A nanobody against bacterial endonuclease III

A protein surface that mixes acidic, basic and nonpolar side chains poses an awkward problem, because a partner must displace water from it without stranding charged or polar groups. The site considered here, formed by helices and loops of the bacterial DNA repair enzyme endonuclease III, was such a surface. The binder was a nanobody of 126 residues.

Target sequence: MLSKAKVNIILSILEEMYPVAECSLDFDGNDFHFLVRAILSAQCTDKRVNEVTKTLFDKYPSVSSFAQAQQEALAKDIKTCGLYNSKSRNIIKTSQILEEMYDGQIPIESEDLESLPGVGRKVANLIRGELFSIPAVVVDTHCMRVAKRLDFADSDQPLRVEKDLSSCVPKDKWITLGHRFVAHGRALCSARSPKCNSCALEEVCKYGRSQARKR

Starting nanobody: QVQLQESGGGLVQAGGSLTLSCAVSGLTYELLLQGWFRQAPGKEREFVAAISIERGRKYYTDSVKGRFTISRDNAKNTVFLQMNSLKPEDTAVYYCAALILIVDDDGEILDDELYWGQGTQVTVSS

All structures and effects on binding were computed, and none was measured. Residues are numbered sequentially along each chain, without an antibody numbering scheme.

In the starting model, nanobody framework residues F37, F47 and W116 lay against a target helix bearing A5, I9 and S12. The second binding loop, CDR2, met the target around E202 and E203, while the third, CDR3, reached the target's K6, R209 and R213.

Round 1 changed the nanobody from R to K at position 57 in CDR2 and from L to F at position 114 in CDR3. Predicted binding was about the same as at the start. R57 had formed a salt bridge with target E203, hydrogen-bonded to the backbone of C199 and rested on A200, whereas the lysine held no steady contact. The phenylalanine kept leucine's contacts with target A5 and K6 and added I9. A loss at one position may have offset a gain at the other.

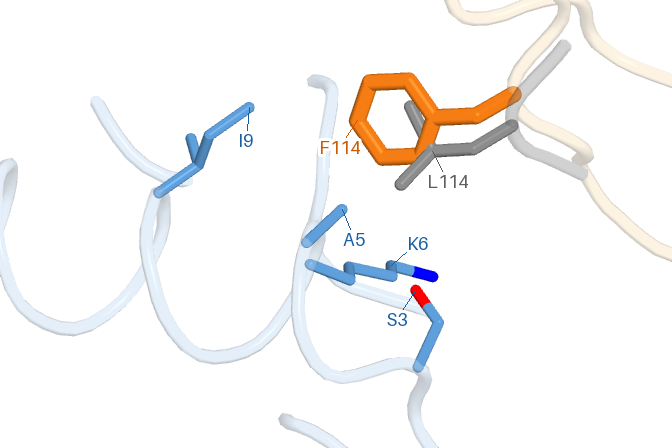
L to F at position 114 is shown beside target S3, A5, K6 and I9, with the old side chain gray, the new one orange and target residues blue. In every panel, a dashed line is a polar contact in that particular model; some don't hold up in repeat predictions, and the text doesn't count them.

Round 2 made only the change from L to F at position 114. Computed against the starting design, the outcome was positive for binding, and this became the best design so far. The ring again spanned target A5, K6 and I9, and its broad nonpolar face probably suited their hydrocarbon surfaces, including the stem of the lysine. The comparison also implied that the nanobody's K57 had carried a cost in round 1.

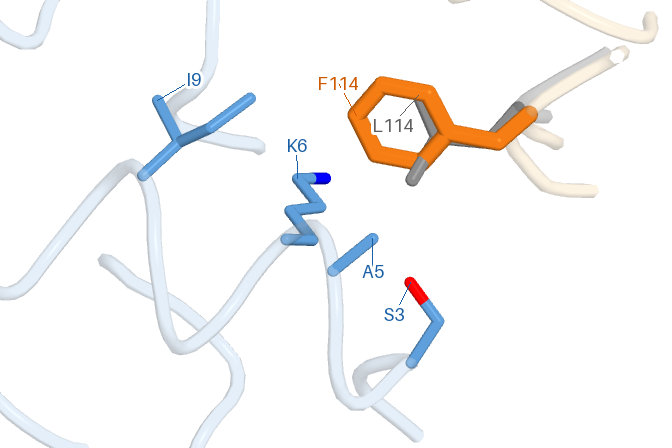
L to F at position 114 is shown with target S3, A5, K6 and I9.

Round 3 changed F to S at position 114. The modelled interface was far less stable than in the best design so far, and F114 stayed. The nanobody could no longer be placed on the target with confidence, so no new contacts could be read. A small polar side chain presumably could not cover the surface that the ring had occupied.

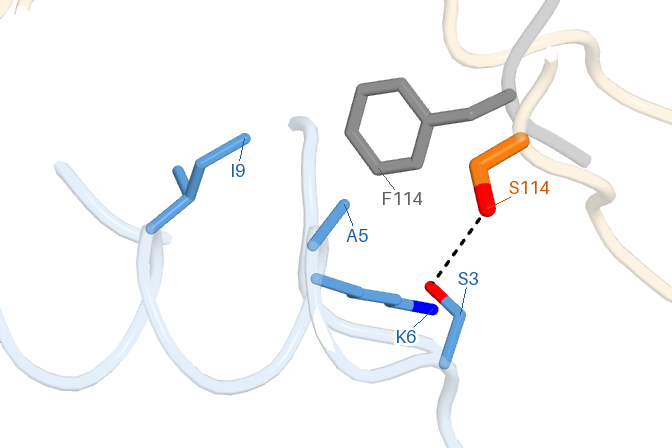
F to S at position 114 is shown with target S3, A5, K6 and I9.

Round 4 changed E to K at position 54 in CDR2 and E to N at position 108 in CDR3. The prediction for binding was a gain, and both were carried forward. Nanobody E54 had formed a salt bridge with target R209, but also sat close to the like charge of target E203. The lysine kept a backbone hydrogen bond to E203 and made no salt bridge, which suggested that relief of repulsion was the benefit. Position 108 had no steady contact before or after, although its share could not be separated.

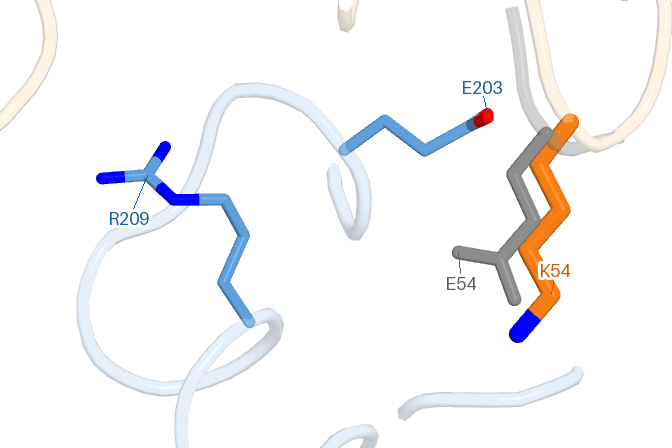
E to K at position 54 is shown with target E203 and R209.

Round 5 combined L to E at position 32 in CDR1, K to Y at position 54 and R to V at position 57. Against the best design so far, computed binding was flat, and none was kept. The glutamate exchanged leucine's contact with target R209 for a place beside the like-charged E203, and neither Y54 nor V57 engaged the target steadily. Nanobody R55 meanwhile gained a salt bridge to target E203 and a hydrogen bond to the C199 backbone, perhaps replacing part of what R57 had supplied.

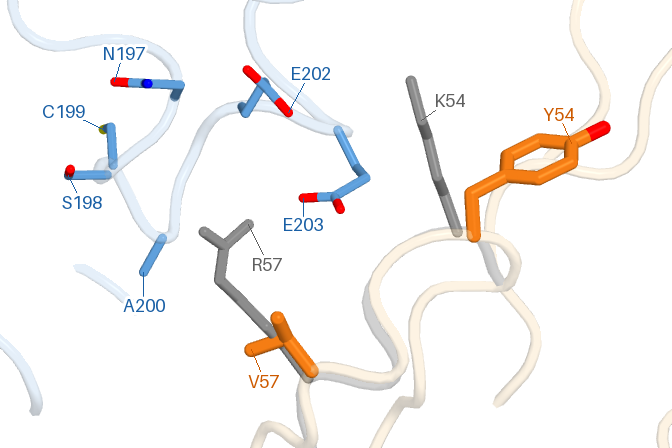
R to V at position 57 and K to Y at position 54 are shown near target N197, C199, A200, E202 and E203.

Round 6 changed L to Y at position 32 and L to Y at position 99 in CDR3. The interface was predicted to be much less stable, and both leucines were retained. Y32 added target E203 to the existing contact with R209. Y99 pressed against target V204, which leucine had only grazed, and hydrogen-bonded to R209. These added contacts did not explain the loss, though crowding or the cost of burying hydroxyl groups might have contributed.

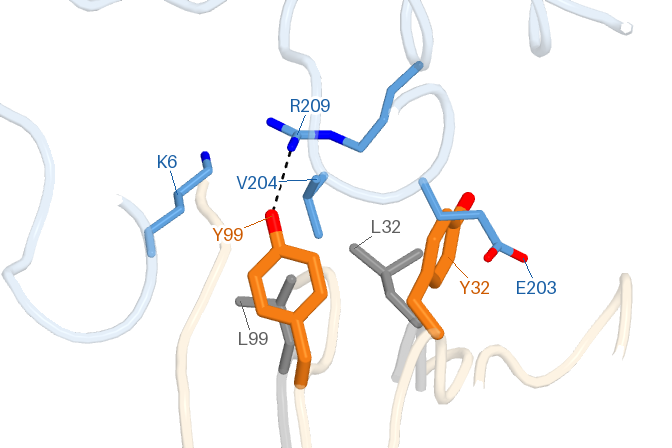
L to Y at positions 99 and 32 is shown with target K6, E203, V204 and R209.

Round 7 changed S to I at position 52, R to S at position 57 and K to T at position 58, all in CDR2. The predicted effect on binding was a gain, and all three entered the best design so far. The isoleucine lay against target E203 without serine's hydrogen bond, S57 gave up all the arginine's contacts, and position 58 still had no steady partner. Elsewhere, nanobody L33 met target I9, nanobody K54 settled against target E203, and nanobody R55 bonded to the target's C199 backbone. Better packing may have outweighed the lost polar contacts, but no single change could be credited.

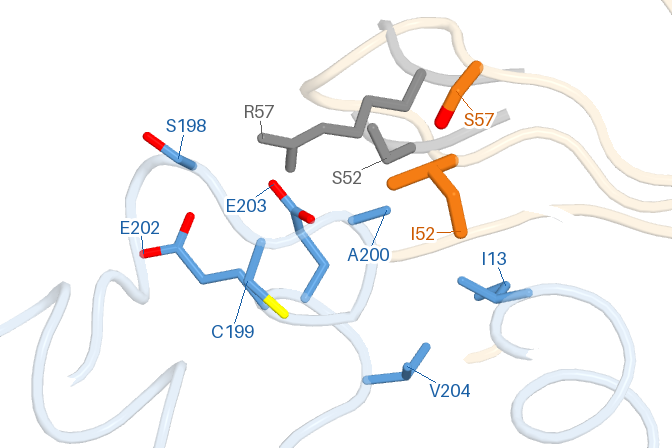
R to S at position 57 and S to I at position 52 are shown near target I13, C199, A200, E203 and V204.

Round 8 changed G to S at position 107 and F to Y at position 114, both in CDR3. The computed outcome was strongly negative for binding, and the pair was discarded. S107 made a backbone hydrogen bond to target R213, which glycine had only brushed, and the tyrosine covered target A5, K6 and I9 as phenylalanine had. The contacts therefore offered no explanation. The ring's hydroxyl may have been poorly accommodated, or the loop may have been disturbed by serine.

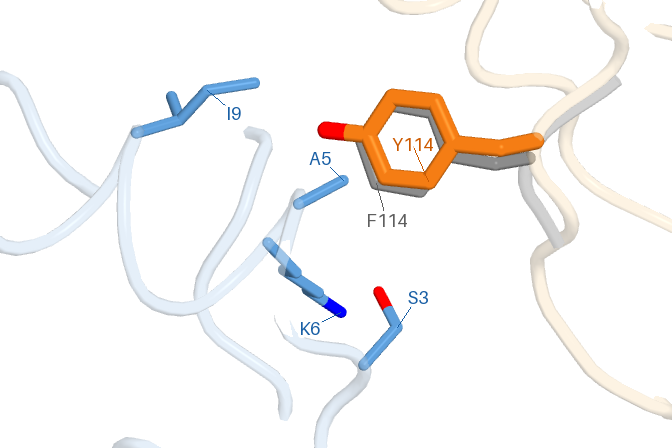
F to Y at position 114 is shown with target S3, A5, K6 and I9.

Round 9 changed L to A at position 33 in CDR1, along with L to G at position 101 and D to G at position 106 in CDR3. The modelled interface was plausibly as stable as before, and the best design so far stood. The leucines' contacts with target I9 and R209, respectively, disappeared, while position 106 had none to lose. Nanobody F47, A50 and Y59 gained contacts with target N8, I9 and S12, which may have compensated.

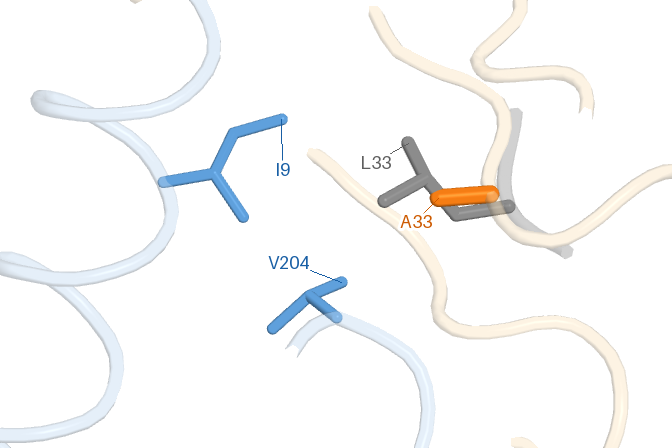
L to A at position 33 is shown with target I9 and V204.

Round 10 changed K to S at position 54, Y to G at position 59 in CDR2 and G to R at position 107. The binding prediction was essentially unchanged, and none was adopted. S54 added a hydrogen bond to target E203, and R107 barely reached target R213. Glycine lost the tyrosine's packing against target I13 and E16, but nanobody I52 shifted from target E203 to I13, possibly standing in for the ring.

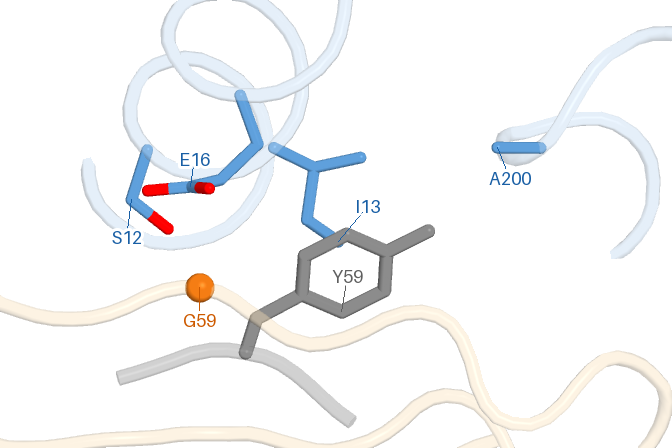
Y to G at position 59 is shown with target S12, I13, E16 and A200.

Round 11 changed Y to V at position 59 and D to E at position 112 in CDR3. Computed binding was level with the best design so far, which was retained. Valine covered target I13 and E16 and also met S12, while the longer acid preserved the salt bridges to target K6 and R209. Each replacement apparently did much the same job as its predecessor.

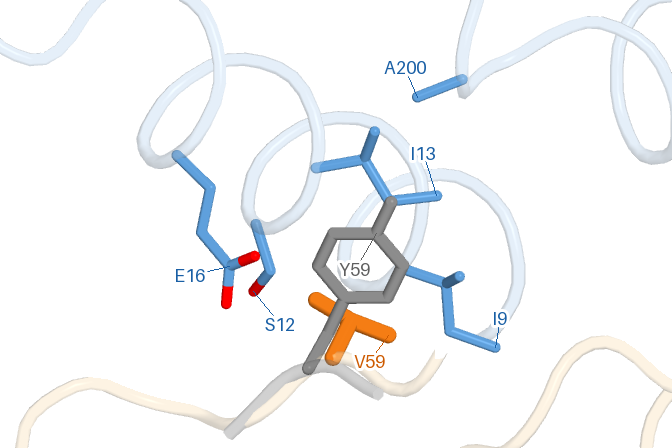
Y to V at position 59 is shown with target I9, S12, I13, E16 and A200.

Round 12 changed R to T at position 55, Y to D at position 59 and D to E at position 111 in CDR3. The predicted interface was far less stable, and the changes were dropped. R55 had formed salt bridges with target E202 and E203 and hydrogen bonds to the backbones of N197 and C199, all of which threonine lost. D59 hydrogen-bonded to target S12 but brought negative charge close to E16. Position 111 made no steady contact in either form. The lost arginine, the new repulsion or both could have been responsible.

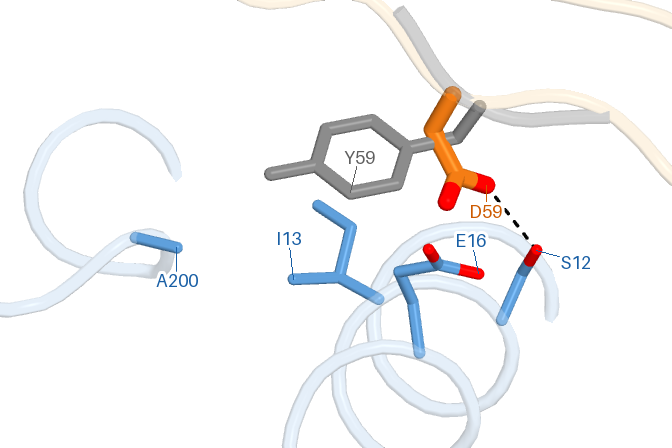
Y to D at position 59 is shown with target S12, I13, E16 and A200.

Round 13 changed I to V at position 53 in CDR2, L to V at position 110 in CDR3 and F to M at position 114. The prediction was no appreciable change in binding, and the set was not kept. Positions 53 and 110 had no steady target contact before or after. Methionine retained only the contact with target A5, suggesting that nonpolar bulk mattered more here than an aromatic ring or reaching I9.

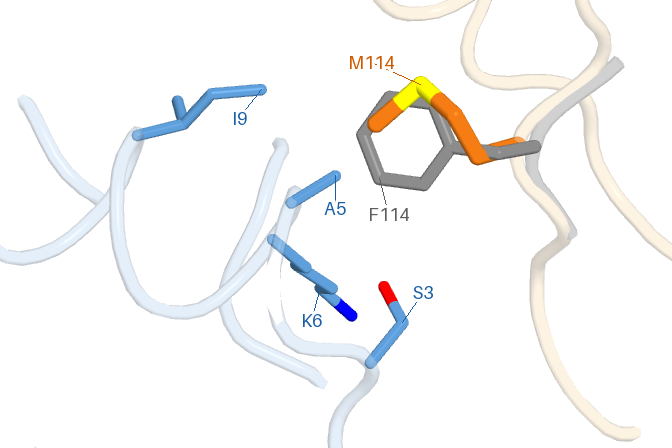
F to M at position 114 is shown with target S3, A5, K6 and I9.

Round 14 changed only L to V at position 110. The computed outcome was flat for binding, and leucine stayed. Neither side chain held a contact with the target, consistent with a position that contributed little directly.

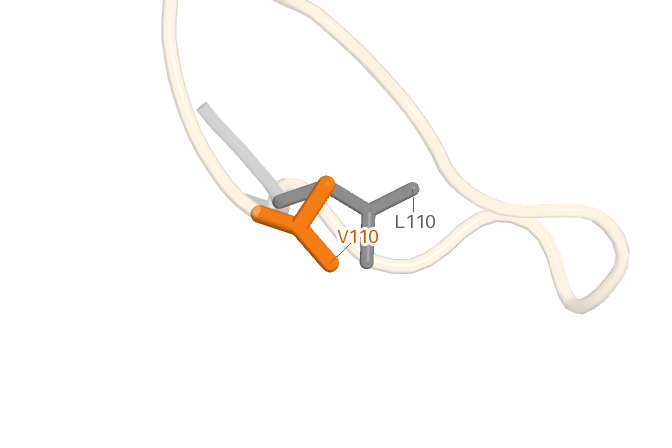
L to V at position 110 is shown, with no target residue near enough to be drawn.

The best design overall came from round 7 and was predicted to bind far better than the start. It carried S to I at position 52, E to K at position 54, R to S at position 57, K to T at position 58, E to N at position 108 and L to F at position 114, and its interface was modelled with confidence.

Final nanobody: QVQLQESGGGLVQAGGSLTLSCAVSGLTYELLLQGWFRQAPGKEREFVAAIIIKRGSTYYTDSVKGRFTISRDNAKNTVFLQMNSLKPEDTAVYYCAALILIVDDDGNILDDEFYWGQGTQVTVSS

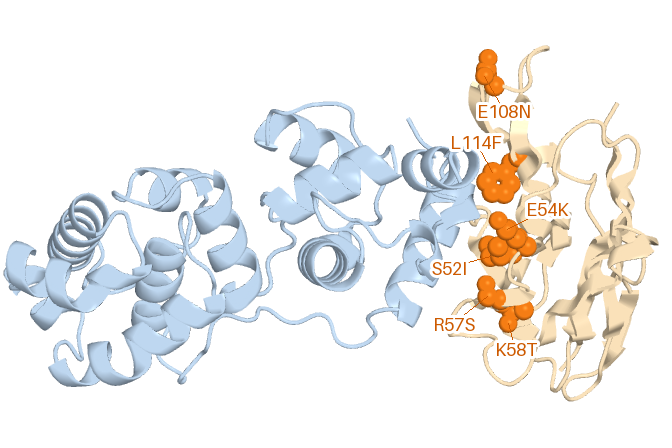
The whole final complex is shown with the target pale blue, the nanobody pale orange and the side chains that differ from the start as orange spheres.

The predictions favored a nonpolar face against target A5 and I9, supplied by nanobody F37, F47, F114 and W116. At position 114, phenylalanine surpassed leucine and methionine appeared acceptable, whereas serine fared very poorly, as did tyrosine when paired with another change. Around this face, the favored design matched charges. Nanobody R55 met target E202, E203 and the neighboring backbone, and an acid at nanobody position 112 met target K6 and R209. Nanobody E44 and K65, which were never varied, paired with target K4 and E16.

The predictions also favored keeping acids away from nanobody positions 54 and 59, which faced target glutamates, while lysine, serine or tyrosine at 54 and tyrosine, valine or glycine at 59 were tolerated. They argued against giving up R55 or placing tyrosines at both 32 and 99, but allowed the loss of the contacts made by nanobody L33, R57 and L101. These lessons rested on combined changes, and so were less certain than the predicted preference for a large nonpolar side chain at position 114.